The surface covered by the binder, a nanobody, lay mainly across the helices of a four helix bundle protein from Flavobacteriales and extended onto a loop at its N terminus. It mixed charged and polar side chains with hydrophobic ones. All structures and binding effects described here were predicted by computation, not measured.

Target sequence: MKRFDLEERLIDFAANVILFTNHVEKSYAGNHLTGQIIRSSTSPALNYGEAQSAESNKDFVHKMGICLKELRETNNCLKIIERANLHSNSKILDQLKLEANELISIFVASIKTAKKNAEKK

Starting nanobody, numbered sequentially rather than by an antibody scheme: QLQLVESGGGLVQAGGSMRLSCAASGSIGNYRMGWHRQAPGKQRELVAAIYILVETYDDSVKGRFTISRDNTKNTVYLQMNSLKVEDTAVYYCARRSYGSSGGYDYWGQGTQVTVSS

Predicted complex (target, then binder):
């Protein structure tokens, strides 16, 4: 049985970010950040399967690193939206920042473990 | 250890409404929370789930049931409208913990919903 809990969580995170963009101001800055955050928040879900199909620890670390980069970009984009006052729902924004941080921690831990396993060879 | 306690079940006539509550002994914040049900002789099935803004529903309850949550009360709700005899089941609240290793699930003891014609 495939382990898809993390993939499902990434899909749900992306969906939640997309729904949150309804609370982002429709200005040049708001529209630009909406476009950026949709791309960065969806990328981890779309690419996670490639990381799970990796043929080596080095390949796995690289592919997981791409997902981690995108999650960090998403979290920074949420912070920019917050500090520029481009949103109308601080409760949801706070929940998304918390979730982004939890996902980041999962990927950091997974990469750290993969690197330790490579060092034991 | 998280505890989940369901309430609000009982007997209701078909076409009626009922609201179930699930009180959690701890934070339900980011976690995916769900209502499942088990009819006599059947497998337990997902009815509805909520995760931040995302709501999912079994096709048999779409348009009739609404899941919601109140994180300040650590409580999840299931509003059930236009109830049918087929909705008769024990309803369970559950918390799904996400993780690459298949996280842990927590379940309540369930509440009986009986829909009479």
């Amino acid at each position: 049985m495939k382990r898809f809990d993390l993939e499902e969580r990434l899909i749900d995170f992306a969906a939640n970010v997309i729904l949150f963009t309804n609370h982002v101001e429709k200005s040049y800055a708001g529209n630009h950040l909406t476009g950026q955050i949709i791309r960065s928040s969806t990328s981890p879900a779309l690419n996670y399967g490639e990381a799970q199909s990796a043929e080596s620890n080095k390949d796995f670390v690289h592919k997981m690193g791409i997902c981690l980069k995108e999650l960090r970009e998403t979290n920074n984009c949420l912070k920019i939206i917050e500090r520029a006052n481009l949103h109308s729902n601080s409760k949801i924004l706070d929940q998304l920042k918390l979730e982004a941080n939890e996902l980041i921690s999962i990927f950091v831990a997974s990469i750290k473990t993969a690197k330790k396993n490579a060092e034991k060879k | 250890q998280l505890q989940l306690v369901e309430s609000g079940g009982g007997l209701v006539q078909a076409g009626g409404s009922m609201r179930l509550s699930c009180a959690a002994s701890g934070s339900i914040g980011n976690y995916r929370m769900g209502w499942h049900r088990q009819a006599p002789g059947k497998q337990r099935e997902l009815v509805a789930a909520i995760y931040i803004l995302v709501e999912t529903y079994d096709d048999s309850v779409k348009g009739r049931f609404t899941i919601s949550r109140d994180n300040t009360k650590n409580t999840v709700y299931l509003q059930m409208n236009s109830l049918k005899v087929e909705d008769t089941a024990v309803y369970y609240c559950a918390r799904r913990s996400y993780g690459s290793s298949g996280g842990y699930d927590y379940w309540g003891q369930g509440t009986q919903v009986t829909v009479s014609s």

At the start, binder CDR2 residues Tyr51, Ile52, Leu53 and Val54 gathered around target Asn16. In CDR1, Asn30 hydrogen-bonded to target Glu99, while in CDR3, Arg96 formed a salt bridge with target Asp5 and Tyr98 rested against target Arg9. Each candidate was built from and compared with the best design so far, called the reference.

The predicted effect of p.Val54His was to weaken binding greatly. Valine had fitted against target Ala15 and Asn16, with a backbone hydrogen bond to the latter. The candidate could not be placed reliably, so crowding by the larger, more polar ring was only an inference.

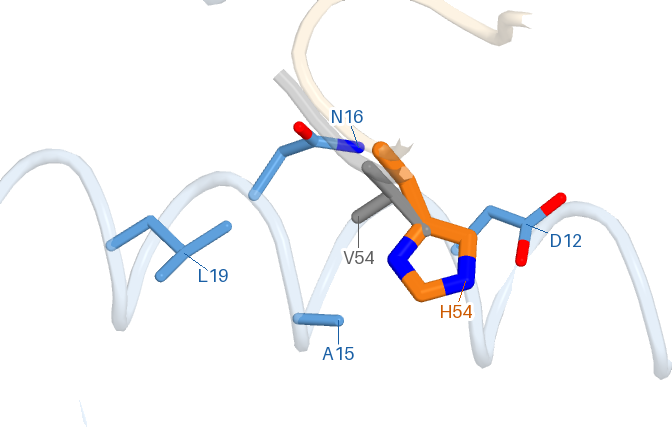
The p.Val54His site, with the old side chain gray, the new one orange, and target Asp12, Ala15, Asn16 and Leu19 blue. Here and below, any dashes link polar atoms that lie close in one sampled model; only those that persist from model to model count as bonds in the text.

Candidate p.Asn30Phe was classed as affinity-lowering in the prediction. Asparagine had touched target Leu98 and hydrogen-bonded to target Glu99. A phenyl ring cannot supply that bond, a plausible cost, although no dependable model of the new complex emerged.

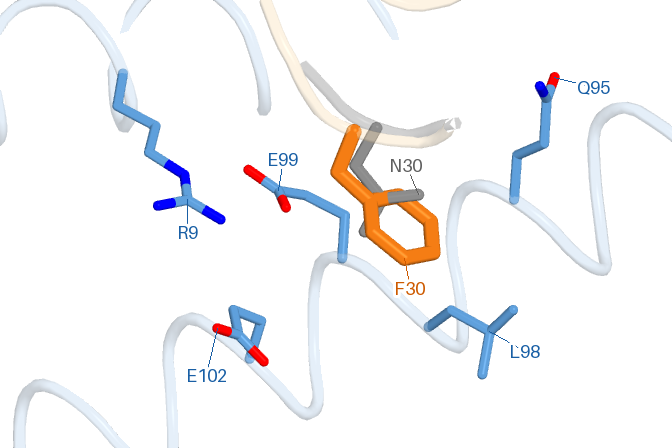
Change p.Asn30Phe beside target Arg9, Gln95, Leu98, Glu99 and Glu102.

Relative to the reference, p.Gly102Arg seemed to leave modelled complex formation unaffected. This CDR3 glycine had only grazed target Arg3, and arginine found no lasting partner. The starting design remained the reference.

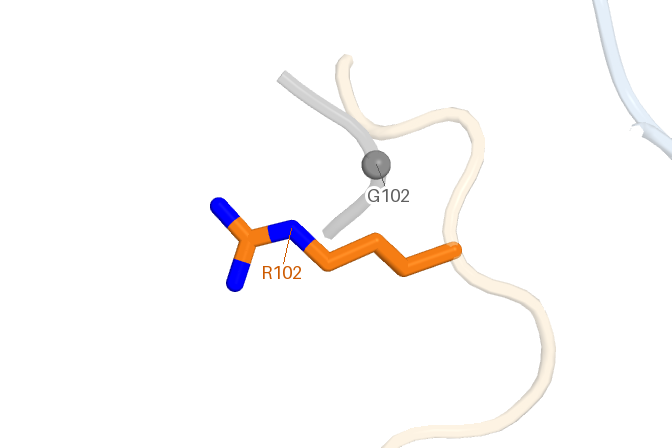
Change p.Gly102Arg, with the old binder laid onto the new pose and no target residue near enough to draw.

With p.Tyr51His, the predicted complex seemed more tightly bound. Tyrosine had contacted target Asp12 and Glu99, hydrogen-bonding to the latter. Histidine still touched Glu99 and kept the backbone hydrogen bond to target Asn16, while adding another bond to that asparagine. Its compact ring, able to donate or accept hydrogen bonds, apparently suited this polar site. The candidate became the reference.

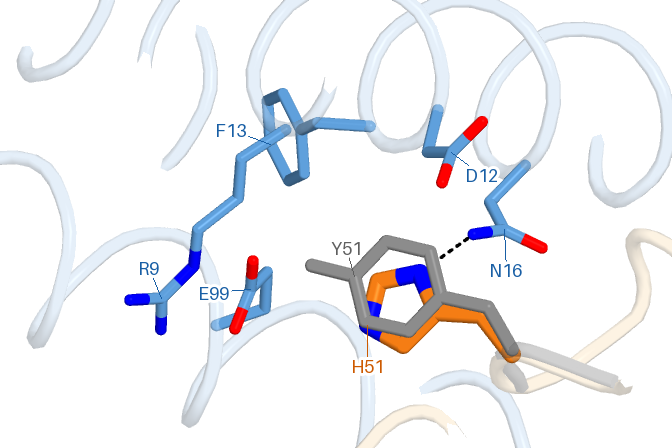
Change p.Tyr51His among target Arg9, Asp12, Phe13, Asn16 and Glu99.

After p.Arg96Glu and p.Ser101Leu, the computed affinity was higher. Binder Arg96 had by now only brushed target Phe4 and Asp5, whereas glutamate settled against Phe4; neither residue at binder position 101 made a steady contact. The nanobody shifted, bringing its Asn30 against target Glu99 and its Tyr98 against target Phe4. Binder His51 exchanged its added hydrogen bond to target Asn16 for one to target Asp12, while binder Arg32 lost a salt bridge to that aspartate. Both changes were carried forward, though neither could be credited alone.

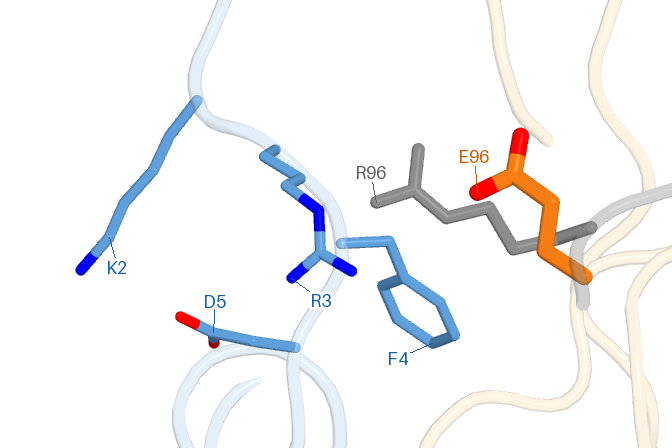
Change p.Arg96Glu near target Lys2, Arg3, Phe4 and Asp5.

After p.Arg32Ser and p.Leu53Tyr, the binder was predicted to hold the target far more loosely than the reference did. Arginine had leaned on target Phe4, and leucine had met target Leu19 and Ile92 while its backbone bonded to target Asn16. Shortening one side chain or enlarging the other could have spoiled this packing, but the candidate had no trustworthy placement and the effects could not be separated.

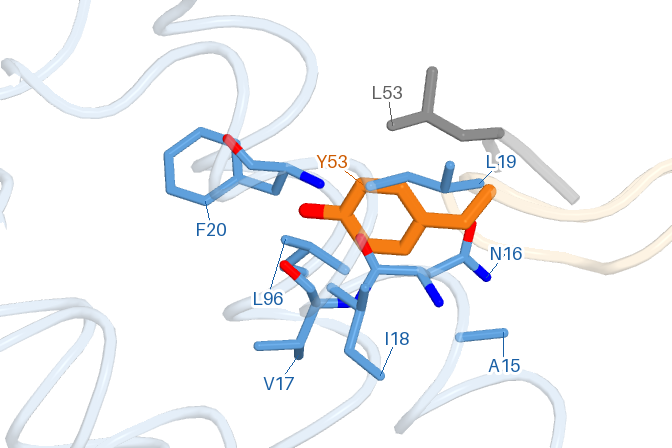
Change p.Leu53Tyr laid onto the earlier pose, with target Ala15, Asn16, Leu19, Phe20 and Leu96.

What p.Tyr98Pro did to predicted binding was strengthen it. Tyrosine had lain against target Phe4, Asp5 and Leu6; proline lay against target Phe4, Asp5 and Arg9 and preserved the backbone hydrogen bond to Arg9. Binder Tyr31 also gained a hydrogen bond to target Glu102. Because proline restricts the backbone, it may have held CDR3 in a suitable shape. The change joined the reference.

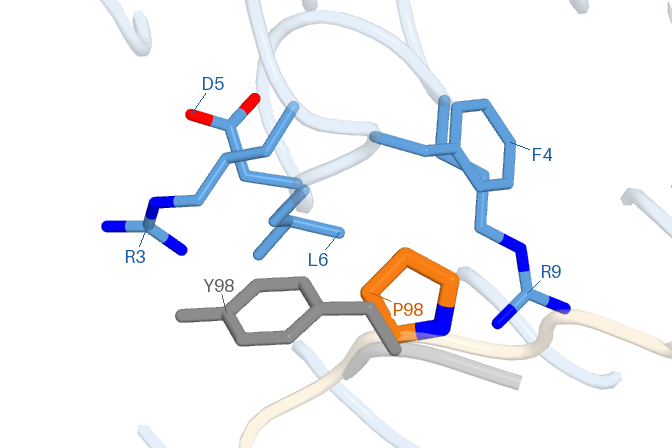
Change p.Tyr98Pro beside target Arg3, Phe4, Asp5, Leu6 and Arg9.

Candidate p.Asn30Arg was classed as affinity-preserving by the computation. Salt bridges replaced asparagine's hydrogen bonds to target Glu99 and Glu102, and arginine lay along target Gln95 and Leu98. However, its positive charge approached target Arg9, and binder Tyr31 lost its bond to Glu102. Gains and costs may have cancelled, and asparagine was retained.

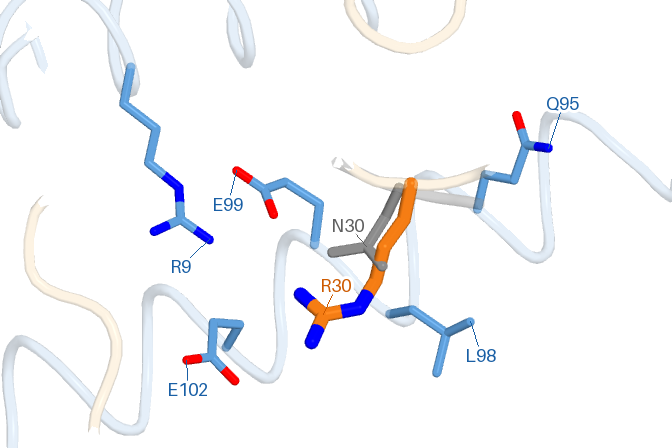
Change p.Asn30Arg among target Arg9, Gln95, Leu98, Glu99 and Glu102.

Relative to the reference, p.His51Val seemed to disfavor modelled complex formation strongly. Valine still touched target Asp12 and kept the backbone bond to target Asn16, but could not replace histidine's hydrogen bond to the aspartate. As the binder moved, its Asn30 bonded to the backbone of target Gln95 instead of target Glu99, its Tyr31 lost the bond to target Glu102, and its Arg32 left target Phe4. Histidine thus appeared to help position the wider interface.

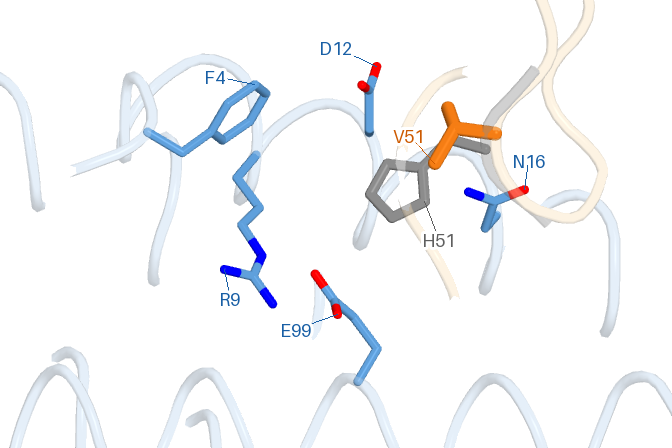
Change p.His51Val with target Phe4, Arg9, Asp12, Asn16 and Glu99.

With p.Arg32Leu, the predicted complex seemed much more loosely bound. Both side chains contacted target Phe4, so the local contact did not explain the result. The losses lay elsewhere: binder Tyr31 no longer bonded to target Glu102, and binder Glu96 and Pro98 parted from target Phe4 and Asp5, respectively. Arginine may have supported the neighboring loops.

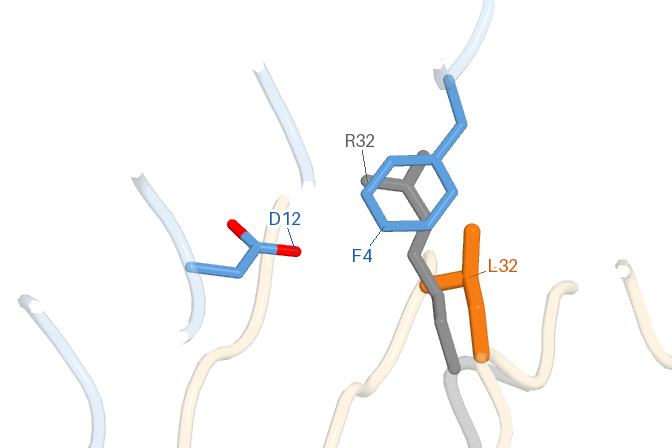
Change p.Arg32Leu near target Phe4 and Asp12.

After p.His51Tyr and p.Glu96Arg, which restored two starting residues, the expected affinity was far lower. Tyrosine hydrogen-bonded to target Glu99 rather than Asp12, and arginine sat against the like-charged target Arg9, whereas glutamate had met target Phe4. The binder shifted, losing hydrogen bonds from its Asn30 and Tyr31 to target Glu99 and Glu102. Repulsion and altered bonding could both have contributed.

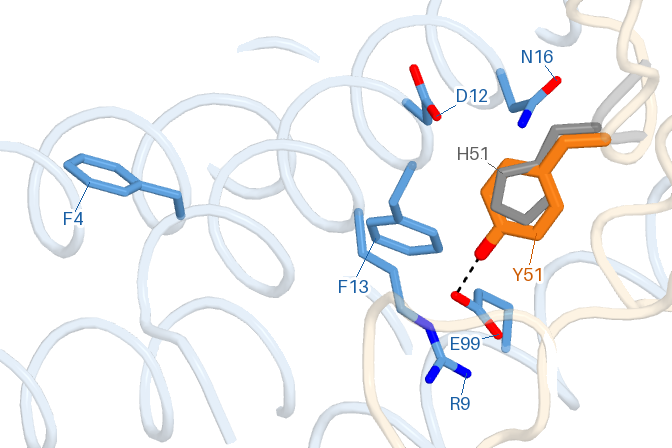
Change p.His51Tyr among target Phe4, Arg9, Asp12, Phe13, Asn16 and Glu99.

After p.Leu101Met, the modelled binder held the target about as tightly as the reference did. Leucine by this stage reached target Ala109, and methionine did likewise, suggesting that either hydrophobic side chain sufficed. Leucine stayed.

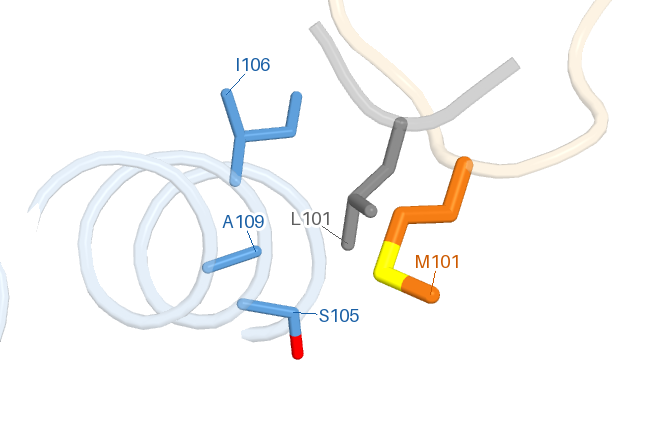
Change p.Leu101Met beside target Ser105, Ile106 and Ala109.

The predicted effect of p.Ser97Gly with p.Pro98Arg was to weaken binding. Glycine gave up serine's hydrogen bond to target Arg9. Arginine formed a salt bridge with target Glu102, but lacked proline's contacts with target Phe4 and Asp5 and its backbone bond to Arg9, whose like charge lay close by. Other contacts also rearranged, with binder Leu101 moving from target Ala109 to Ile106. A more flexible, less well anchored CDR3 was one possible cause.

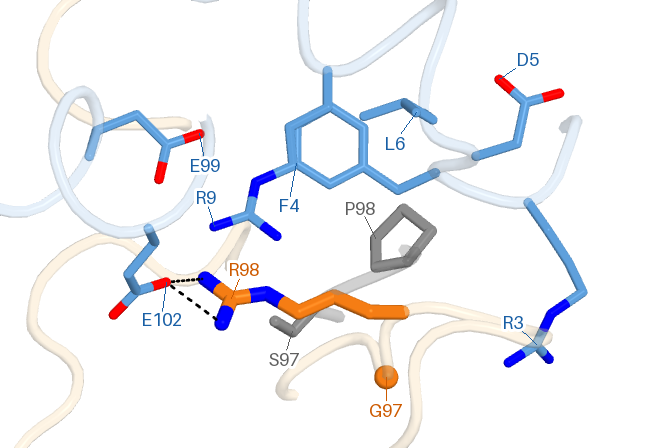
Changes p.Ser97Gly and p.Pro98Arg with target Phe4, Asp5, Arg9, Glu99 and Glu102.

Candidate p.Gly29Gln was predicted to be affinity-preserving. This CDR1 glycine had scarcely reached target Gln95, whereas glutamine rested on target Gln95 and Leu98. The added contact brought no evident benefit, and the change was not kept.

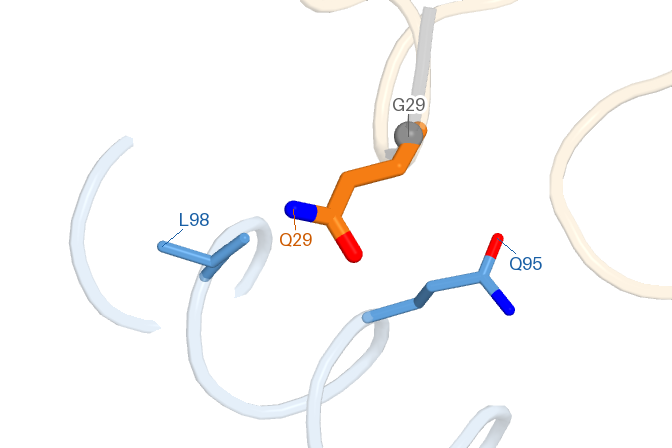
Change p.Gly29Gln near target Gln95 and Leu98.

Relative to the reference, p.Val54Leu seemed to disfavor predicted complex formation sharply. Leucine kept the backbone bond to target Asn16 but pressed against target Asp12 and Ala15 rather than Ala15 and Asn16. The binder shifted and, despite some new packing, its His51 and Tyr31 lost their hydrogen bonds to target Asp12 and Glu102. Together with the earlier histidine substitution, this suggested little room for anything larger than valine.

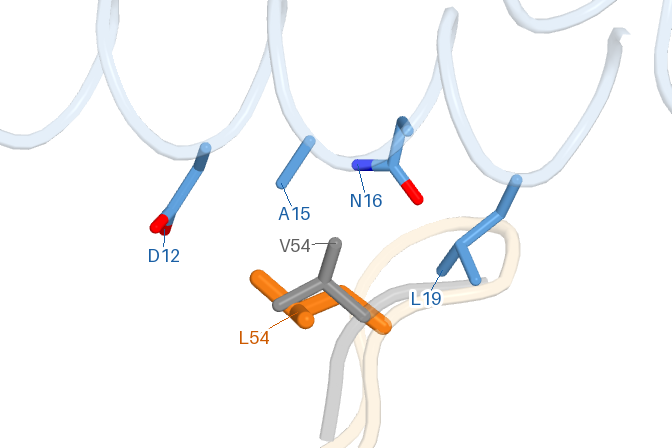
Change p.Val54Leu beside target Asp12, Ala15, Asn16 and Leu19.

With p.Asn30Gly and p.Pro98Arg, the computed complex seemed far more loosely bound. Glycine forfeited the hydrogen bonds to target Glu99 and Glu102, and arginine traded proline's contacts with target Phe4, Asp5 and Arg9 for a salt bridge to Glu102. The binder moved, and its His51 left target Asp12. The salt bridge apparently failed to offset these losses, though neither change was tested alone.

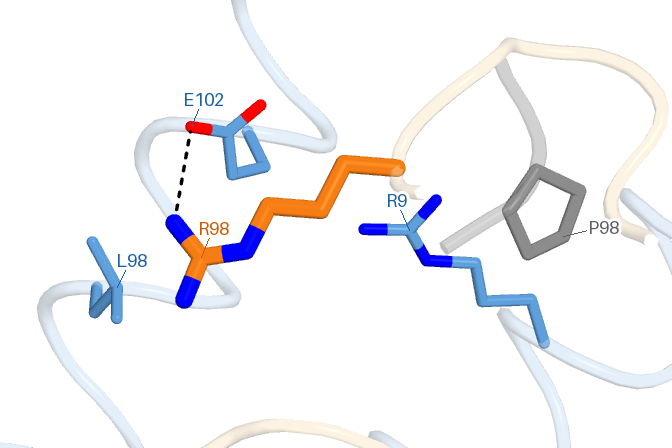
Change p.Pro98Arg, with the old binder laid onto the new pose, near target Arg9, Leu98 and Glu102.

The best design overall carried p.Tyr51His, p.Arg96Glu, p.Tyr98Pro and p.Ser101Leu. Its predicted binding was far better than that of the start, and its interface was modelled with confidence.

Final sequence: QLQLVESGGGLVQAGGSMRLSCAASGSIGNYRMGWHRQAPGKQRELVAAIHILVETYDDSVKGRFTISRDNTKNTVYLQMNSLKVEDTAVYYCARESPGSLGGYDYWGQGTQVTVSS

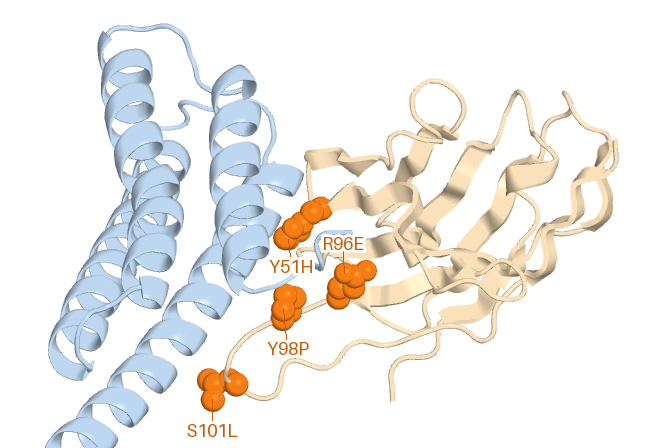
The final complex, with the target pale blue, the binder pale orange and side chains differing from the start as orange spheres.

The predictions favored a binder whose CDR2 fitted closely around target Asn16. That meant histidine at position 51 to hydrogen-bond with target Asp12, aliphatic Ile52 and Leu53 against the patch formed by target Leu19, Ile92 and Leu96, and a small valine at 54. In CDR1, they favored hydrogen-bond donors at 30 and 31 facing the acidic pair of target Glu99 and Glu102, with arginine retained at 32. In CDR3, the preferred combination placed Glu96 against target Phe4, Ser97 in a hydrogen bond with target Arg9, rigid Pro98 against both, and leucine or methionine at 101 beside target Ala109.

They disfavored larger side chains at binder position 54, valine at 51, phenylalanine at 30 and leucine at 32. Paired changes that brought arginine to 96 or 98, or serine to 32 with tyrosine to 53, also fared poorly. Added salt bridges or packing did not by themselves improve predicted binding; preserving the CDR2 fit and the surrounding hydrogen bonds appeared to matter more.